Nanobody edits at a helix and strand surface of an iron-sulfur cluster assembly accessory protein

The site on this iron-sulfur cluster assembly accessory protein from Chloroflexota posed a mixed chemical problem. Nonpolar side chains from a helix and neighbouring strands lay among charged residues and exposed backbone groups, so a binder had to cover greasy surface while making up for the water it displaced from polar atoms. The structures and binding effects described here, however plausible, were predicted and not measured.

Target sequence: MAETPTVEPIVRFTDEAYAKLSEIISGHANPVAGLRLQITSREGGQFHHLLSLVEDGAQAEGDLKIEAGDICVFTDQRSAPYLRNVEVHYFEEGDERGLEFRNPNPLWTDPREFQIQDLFDQFINPQISAHGGRIELIAVEGRTAYVEFSGGCVGCGMINVTLQQGVEVAVKENVPDIDQIVDATDHNSGTNPYYQPSKK

Starting nanobody sequence: EVKLVESGGGLVQPGGSLRLSCAASGSISITYIMGWYRQTPGKQRDLVADIRSNGSTNYGDSVKGRFTISRDNTKNTVYLQMNSLKPEDTAVYYCYGFFQNFRRYWGQGTQVTVSS

A model of the two together, with the target as the first chain:
């Protein structure tokens, strides 16, 4: 299948955002394939978004194409379910100018996802925060929960196999229909969280 | 994470010229737009000129034909050549830029005063 049938997100740009982004695209030195829109975290109980410019030939493998009007928009598979009816606005407030993302989606679309994150926030994160650590749910797909470890101890070994096994036991005991936890953290850099589906 | 530093402001007589420069430093991977706004006391900032990475430019109506914006992409630096200066050009001139995160950054401003 050349096109994915799983998500029909509709992203729209306010007139202000469309005008500014079109100006940037048309003014860019190299040919532009479009923009990339991602959900990067849910820290603080709200979506955090990243919009980036994609030059011709720089499209990421596995990206999905989003319905977004005249601007070609791409996203990763994890973000797509959370991008339905997202509105991108370009604001000018006194001297401040930037992008605003108005995302009406629930933070989680699967009830198990809320249960897992709630378990993390109530029981796991308080214990690991003393070392600057944090675990967050990325998504649930099928019977697998994908997670990310972050904080000051990502590279120091505080996040280890024993912790992940304990998290897996806790999730399986408290959340129906989850068989495994997959660590999707980029432990090498902490700046580019490529998904790695290896068993951990 | 991005810092803009202006230079080249000062006092000049009507009809004179000045050249402003603004260098961007910090974590810069892509520079979309750089340019200049100006502000007189009690008023909002007005566009003077900006330039995109492909070299295309916009100018405010009051400066067209007198000011020229240019850019050195290798140094993340923008220049504003101001000719035929008038007392009405007296203002604080602010460098601005849009970079890879689609955020606008401002410099601290440089005073340009045109008076006899």
């Amino acid at each position: 299948m050349a096109e994915t049938p799983t998500v029909e997100p509709i992203v729209r740009f306010t007139d202000e955002a469309y005008a500014k982004l079109s100006e940037i695209i048309s003014g860019h030195a190299n040919p532009v394939a479009g923009l990339r829109l991602q959900i990067t975290s849910r820290e603080g109980g709200q979506f955090h978004h990243l919009l980036s410019l994609v030059e011709d030939g720089a499209q990421a493998e596995g990206d999905l194409k989003i319905e977004a009007g005249d601007i070609c928009v791409f996203t990763d598979q994890r973000s797509a379910p959370y991008l339905r009816n997202v509105e991108v606005h370009y604001f000018e407030e006194g001297d401040e100018r930037g992008l605003e993302f108005r995302n009406p989606n629930p933070l989680w679309t699967d009830p198990r996802e809320f249960q897992i994150q709630d378990l993390f926030d109530q029981f796991i994160n308080p214990q690991i925060s003393a070392h600057g650590g944090r675990i967050e749910l990325i998504a649930v797909e099928g019977r697998t929960a994908y997670v990310e470890f972050s904080g000051g101890c990502v590279g120091c070994g505080m996040i280890n196999v024993t912790l992940q096994q304990g998290v897996e036991v806790a999730v399986k005991e408290n959340v129906p229909d989850i068989d495994q936890i997959v660590d999707a953290t980029d432990h090498n850099s902490g700046t580019n969280p490529y998904y790695q589906p290896s068993k951990k | 994470e991005v810092k803009l530093v202006e230079s080249g402001g000062g006092l000049v007589q009507p009809g004179g010229s000045l050249r402003l420069s603004c260098a961007a430093s910090g974590s810069i991977s892509i520079t979309y737009i750089m340019g200049w706004y100006r502000q007189t006391p009690g008023k909002q900032r007005d566009l003077v000129a900006d330039i995109r990475s492909n070299g295309s430019t916009n100018y405010g109506d009051s400066v067209k034909g007198r000011f020229t914006i240019s850019r050195d992409n290798t140094k993340n630096t923008v220049y504003l050549q101001m000719n035929s200066l008038k007392p009405e050009d007296t203002a604080v001139y602010y460098c601005y830029g849009f970079f890879q995160n689609f955020r606008r950054y401002w410099g601290q401003g440089t005073q340009v005063t045109v008076s006899s």

Residues were numbered sequentially along each chain, not by an antibody scheme. The starting nanobody met the target with all three binding loops (CDR1 to CDR3), while its framework residues Arg45 and Trp106 engaged target Asp95. It served as the first working design, the best so far, on which edits were made and against which they were judged.

The first design carried p.Phe102Tyr in CDR3, where the phenylalanine rested against target Leu21, Ile24, Leu51, Ser52 and Leu99. It was expected to be a weaker binder. No reliable pose emerged, but a hydroxyl may have been costly to bury in such nonpolar surroundings.

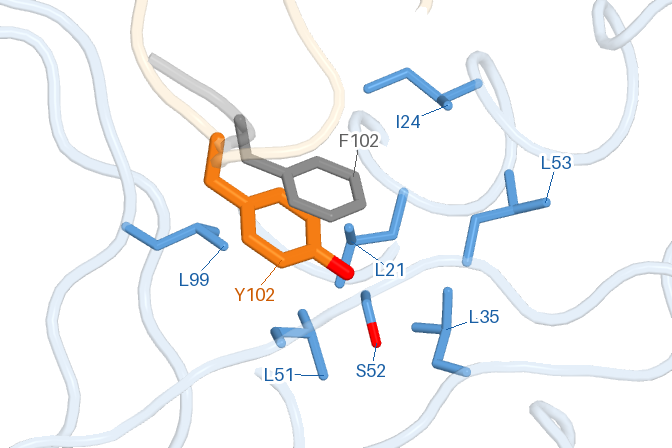
Binder edit p.Phe102Tyr is overlaid on the earlier pose, with the old side chain gray, the new one orange, and target residues including Leu21, Ile24, Leu51 and Leu99 blue. Each close-up shows one of several predicted models, with close polar atoms joined by dashes; only those that persist from model to model count as bonds in the text.

In CDR2, p.Asn54Thr replaced an asparagine that hydrogen bonded to the backbone of target Ser26 and lay against target Gly27, with a bond between their main chains. The modelled interface deteriorated. The new contacts were uncertain, though a branched threonine might have suited this close backbone approach poorly.

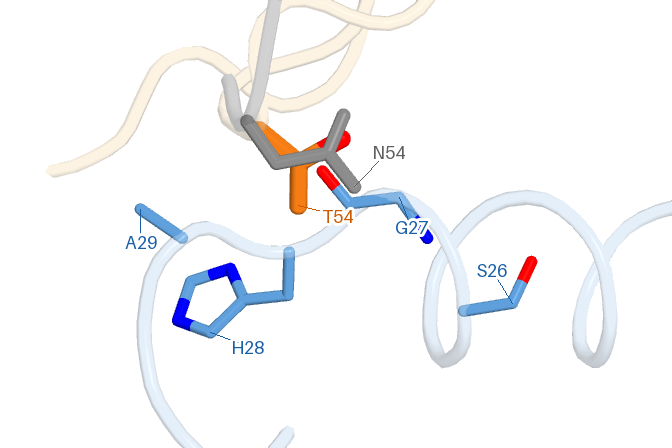
Edit p.Asn54Thr is overlaid on the earlier pose beside target Ser26, Gly27, His28 and Ala29.

Edit p.Asn54Tyr put an aromatic ring at the same position, next to target Ser26 and Gly27. A weaker binder was expected, and it could not be placed with confidence. The two substitutions together suggested that the compact amide of asparagine mattered.

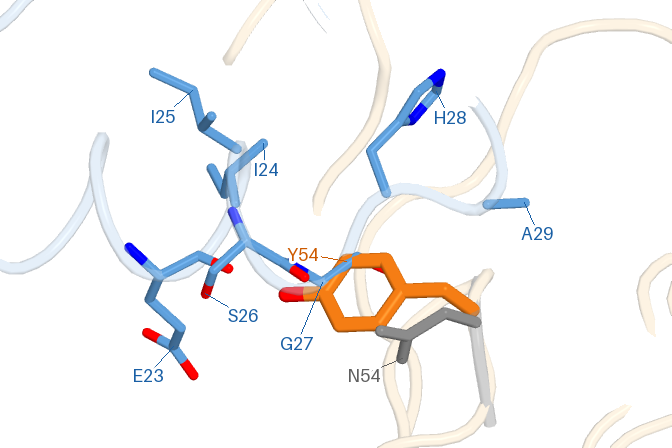
Edit p.Asn54Tyr is overlaid on the earlier pose along target residues Glu23 to Ala29.

The next design combined p.Tyr32Trp/p.Ser53Leu/p.Asn58Phe. Binder Tyr32 had touched target Ile24 and Leu53, binder Ser53 had bonded to the backbone of target Gly27 and Ala29, and binder Asn58 had no lasting contact. The modelled interface deteriorated, leaving no dependable pose. Added bulk may have crowded the site, but no single edit could be blamed.

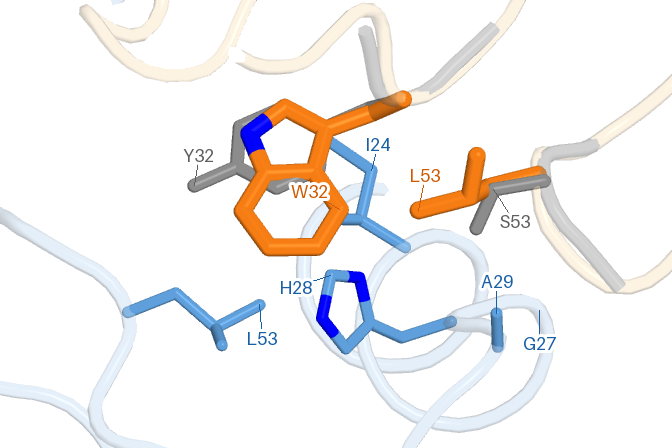
Edits p.Tyr32Trp/p.Ser53Leu are overlaid on the earlier pose near target Ile24, Gly27, Ala29 and Leu53.

With p.Ser56Leu/p.Asn58Lys/p.Phe102Val, two CDR2 residues lacking steady contacts changed along with the phenylalanine that covered target Leu21, Ile24, Leu51 and Leu99. This design was expected to bind more weakly, and its placement was unresolved. Valine may have been too short for the nonpolar patch, although its effect was not isolated.

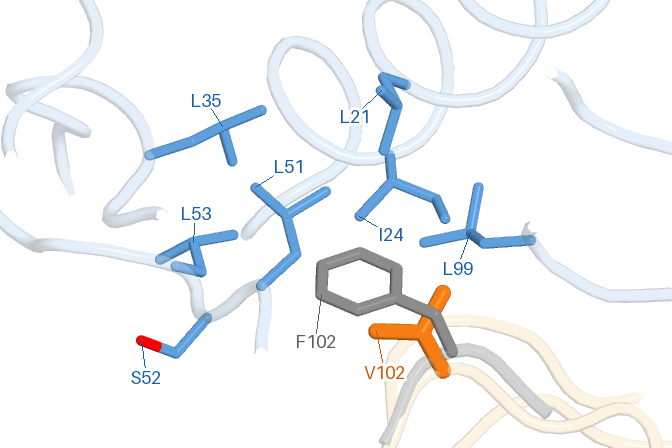
Edit p.Phe102Val is overlaid on the earlier pose among target Leu21, Ile24, Leu51 and Leu99.

Made alone, p.Tyr32Trp enlarged the CDR1 ring that lay on target Ile24 and Leu53. The modelled interface deteriorated. No contacts could be trusted, but the larger indole possibly did not fit the space that tyrosine occupied.

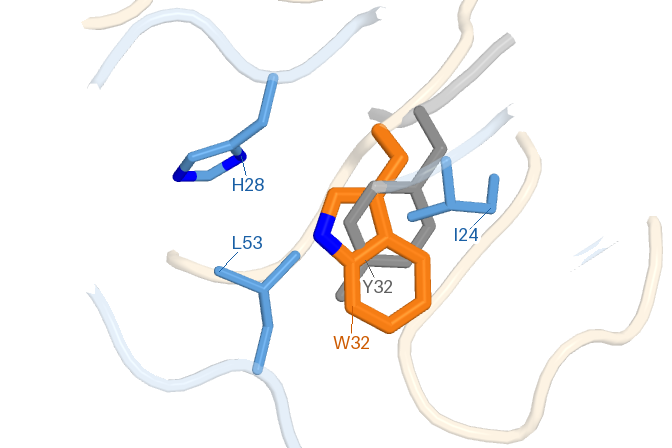
Edit p.Tyr32Trp is shown with target Ile24, His28 and Leu53.

Edit p.Tyr32Val instead shrank the side chain facing target Ile24 and Leu53. The expected result was a weaker binder, with no well-defined pose. Since both a larger and a smaller residue fell short, the shape of tyrosine seemed to matter.

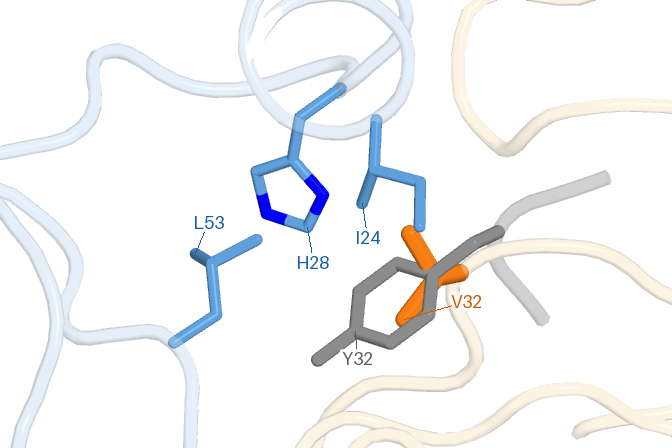
Edit p.Tyr32Val appears beside target Ile24, His28 and Leu53.

In CDR3, p.Gln100Leu altered a glutamine that only grazed target Leu51. The modelled interface deteriorated and the pose became uncertain. So faint an original contact did not explain the loss.

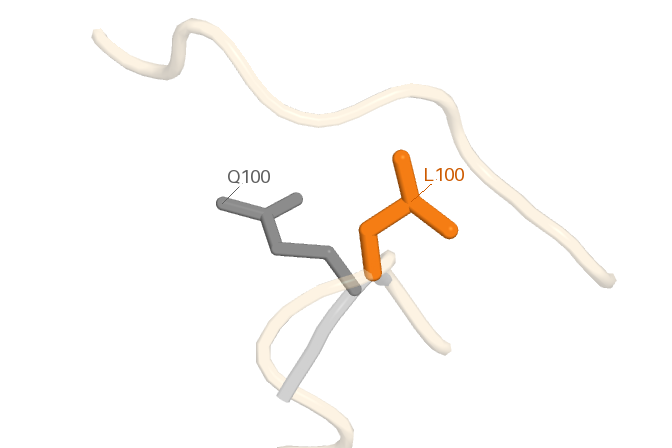
Edit p.Gln100Leu is overlaid on the earlier pose, with no target residue near enough to draw.

Edit p.Ile33Phe changed a CDR1 residue in marginal contact with target Lys20 and Glu23. The design was expected to be a weaker binder. Without a reliable pose the cause stayed open, though the ring might have disturbed neighbouring binder residues.

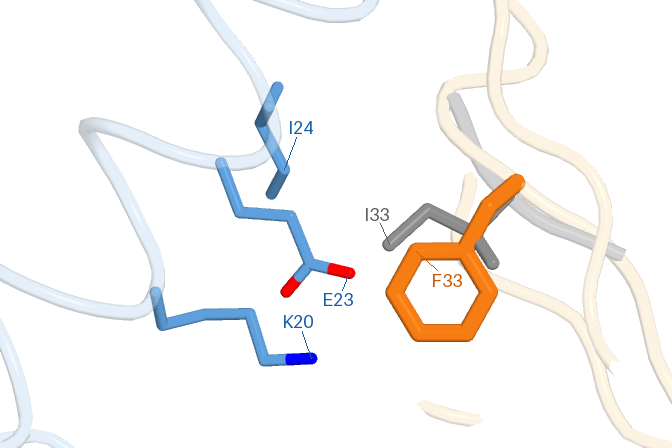
Edit p.Ile33Phe is overlaid on the earlier pose near target Lys20, Glu23 and Ile24.

Also in CDR1, p.Ile30Glu replaced an isoleucine that brushed target His28. The modelled interface improved greatly, and this became the working design. The glutamate made no persistent contact with the target, so direct contacts did not account for the gain. A charged residue may simply have suited an exposed loop position better.

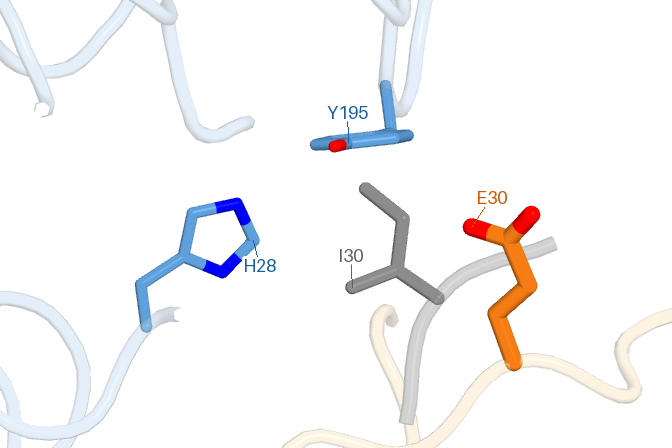
Edit p.Ile30Glu is shown with target His28 and Tyr195.

Edit p.Ser53Thr added a methyl group to the CDR2 residue that bonded to the backbone of target Gly27 and Ala29. The result was expected to be a stronger binder and was carried forward, together with binder Glu30. Threonine kept the same hydrogen bonds, and its branching perhaps held the hydroxyl more steadily in place.

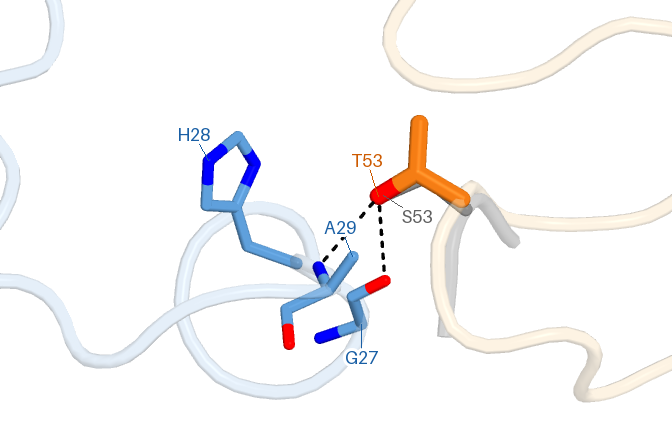
Edit p.Ser53Thr appears beside target Gly27, His28 and Ala29.

The following design carried p.Ser27Asp/p.Thr53Ala/p.Phe98Leu. Binder Ser27 had no steady partner, binder Thr53 bonded to the target loop backbone, and binder Phe98 lay against target Lys20, Ile24 and Tyr90. The modelled interface deteriorated sharply, with no credible pose. Loss of the threonine hydroxyl was a plausible cause, but the edits could not be separated.

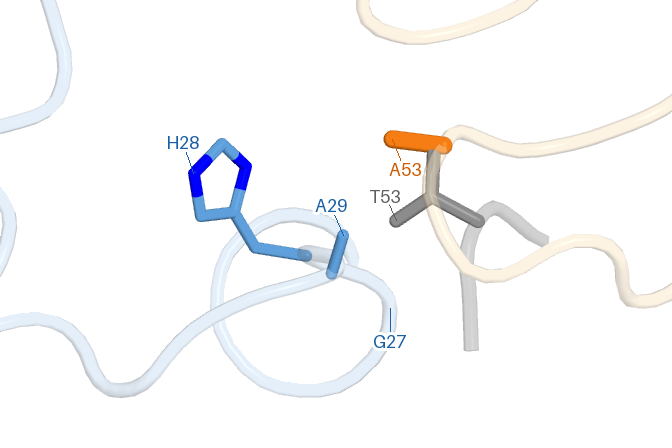
Edit p.Thr53Ala is shown with target Gly27, His28 and Ala29.

Edits p.Arg52Asn/p.Asn54Thr/p.Arg104Tyr came next. Binder Arg52 had formed a salt bridge with target Glu23, binder Asn54 had bonded to target Ser26 and Gly27, and binder Arg104 had pressed against the like-charged target Arg97. A much weaker binder was expected, and its contacts were unresolved. The threonine had already been unfavourable alone, and losing the salt bridge may have added to the cost.

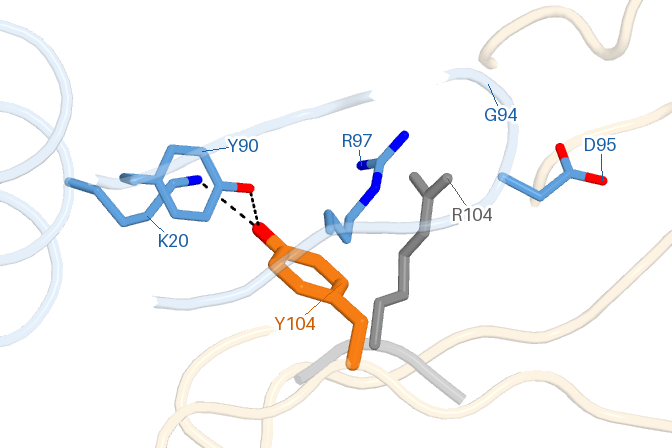
Edit p.Arg104Tyr appears near target Lys20, Tyr90, Asp95 and Arg97.

Edit p.Tyr32Leu exchanged the ring on target Ile24 and Leu53 for a medium-sized aliphatic side chain. The modelled interface deteriorated severely, and no pose was secure. Taken with tryptophan and valine, this implied that hydrophobicity alone could not stand in for tyrosine.

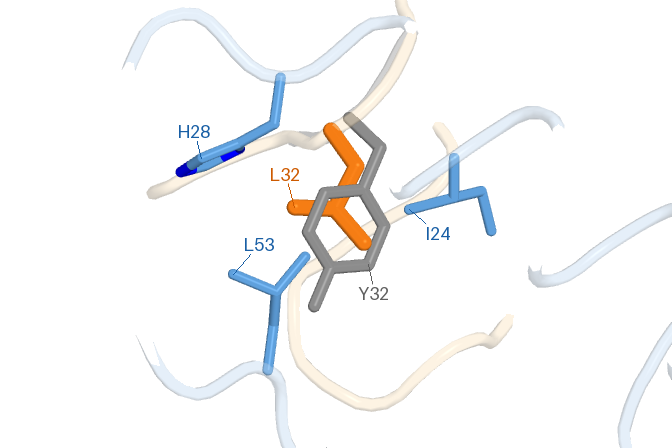
Edit p.Tyr32Leu is shown with target Ile24, His28 and Leu53.

In CDR3, p.Arg104Leu removed the positive charge lying against target Arg97. Predicted binding was essentially unchanged, and the edit was not kept. Leucine still touched that arginine and formed a main-chain hydrogen bond with it. Binder Ile33 gained contact with target Glu23, and binder Arg45 and Trp106 recovered their starting links to target Asp95. Why these contacts brought no net gain was unclear.

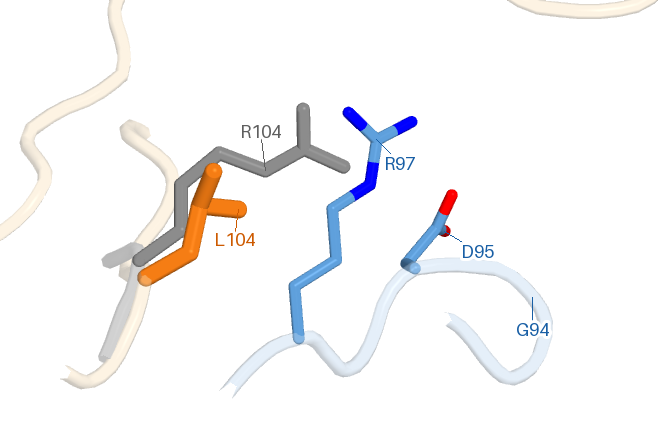
Edit p.Arg104Leu appears beside target Gly94, Asp95 and Arg97.

Edit p.Ile33Leu moved the branch point of a side chain that lightly touched target Lys20 and Glu23. The design was expected to be a far weaker binder and had no reliable placement. Those slight contacts did not explain this, but the losses with both leucine and phenylalanine hinted that isoleucine supported the shape of the loop.

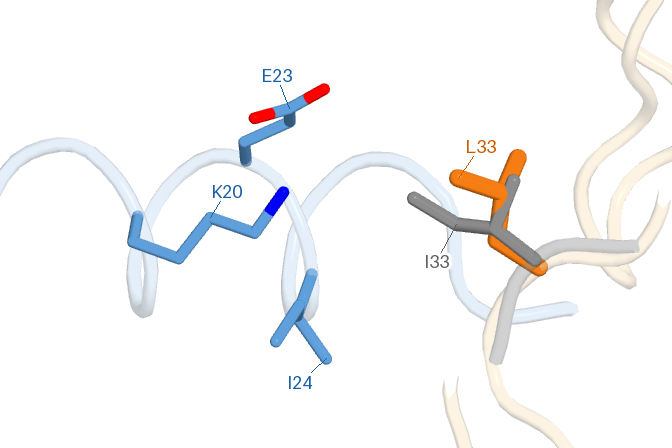
Edit p.Ile33Leu is shown with target Lys20, Glu23 and Ile24.

With p.Gln100Ile, the glutamine at the fringe of target Leu51 became branched and nonpolar. The modelled interface deteriorated markedly, and there was no trustworthy pose to show why. As with leucine, a greasy residue may have been ill suited to a position that made so little contact.

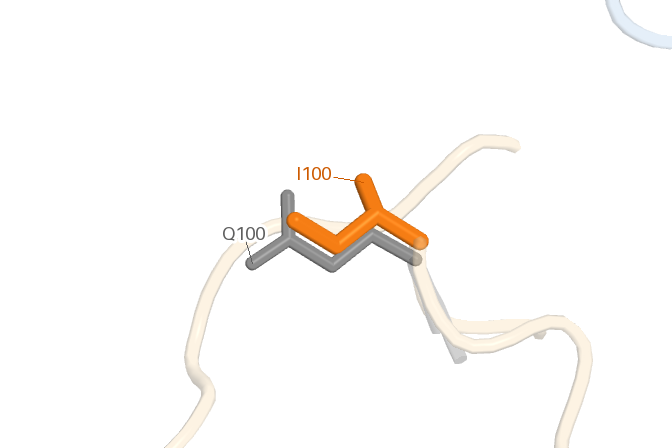
Edit p.Gln100Ile is overlaid on the earlier pose, with no target residue close enough to show.

Edits p.Phe98Met/p.Phe102Leu/p.Arg104Asn all fell in CDR3. In the working design, binder Phe98 touched target Lys20, Ile24 and Tyr90, binder Phe102 touched target Leu21, Leu51 and Leu99, and binder Arg104 lay against target Arg97. The combination was expected to be a stronger binder and became the working design.

The pose shifted. Binder Met98 lay on target Lys20, Tyr90 and Arg97, and binder Leu102 settled among target Lys20, Leu21, Ile24, Tyr90 and Leu99. Binder Asn104 hydrogen bonded to the backbone of target Asp95 and Arg97, while the unedited binder Asn101 reached the backbone of target His49 and Leu51 and touched target Leu50. More adaptable nonpolar side chains and relief of charge repulsion may have allowed these new bonds, but no edit could be credited alone.

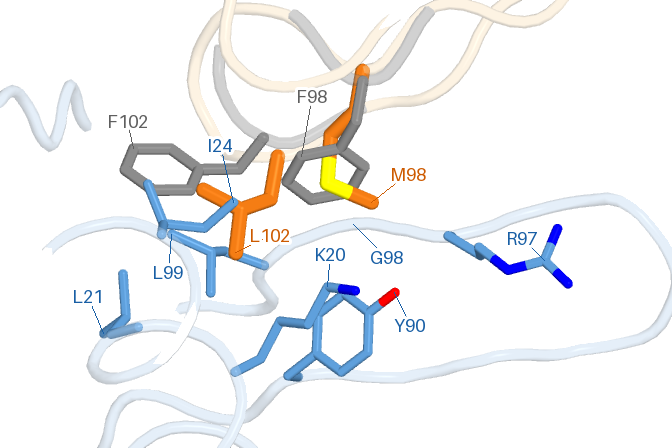
Edits p.Phe98Met/p.Phe102Leu are shown among target Lys20, Leu21, Ile24, Tyr90, Arg97 and Leu99.

This design, carrying p.Ile30Glu/p.Ser53Thr/p.Phe98Met/p.Phe102Leu/p.Arg104Asn, was the best overall. Its interface was modelled with confidence, and it was expected to be a much stronger binder than the starting nanobody.

Final sequence: EVKLVESGGGLVQPGGSLRLSCAASGSISETYIMGWYRQTPGKQRDLVADIRTNGSTNYGDSVKGRFTISRDNTKNTVYLQMNSLKPEDTAVYYCYGMFQNLRNYWGQGTQVTVSS

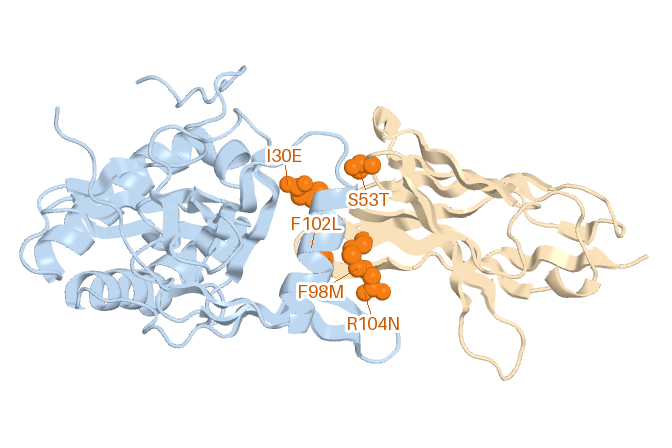
The whole final complex is shown with the target pale blue, the binder pale orange, and the side chains that differ from the start as orange spheres.

The predictions favoured a binder that paired well-fitted nonpolar packing with hydrogen bonds to the target backbone. Binder Tyr32 covered target Ile24 and Leu53, and binder Leu102 and Met98 covered the surface between helix and strands, as part of a set with the neutral, polar Asn104. Small polar side chains suited the backbone sites: binder Thr53 and Asn54 at the end of the target helix, and binder Asn101 and Asn104 along the strands. Binder Arg52 and Arg45 supplied salt bridges to target Glu23 and Asp95, although neither was edited alone.

Positions with little contact also mattered, and the models preferred glutamate at binder position 30, isoleucine at 33 and glutamine at 100. They disfavoured tryptophan or aliphatic residues at binder position 32, leucine or phenylalanine at 33, threonine or tyrosine at 54, leucine or isoleucine at 100, and tyrosine at 102.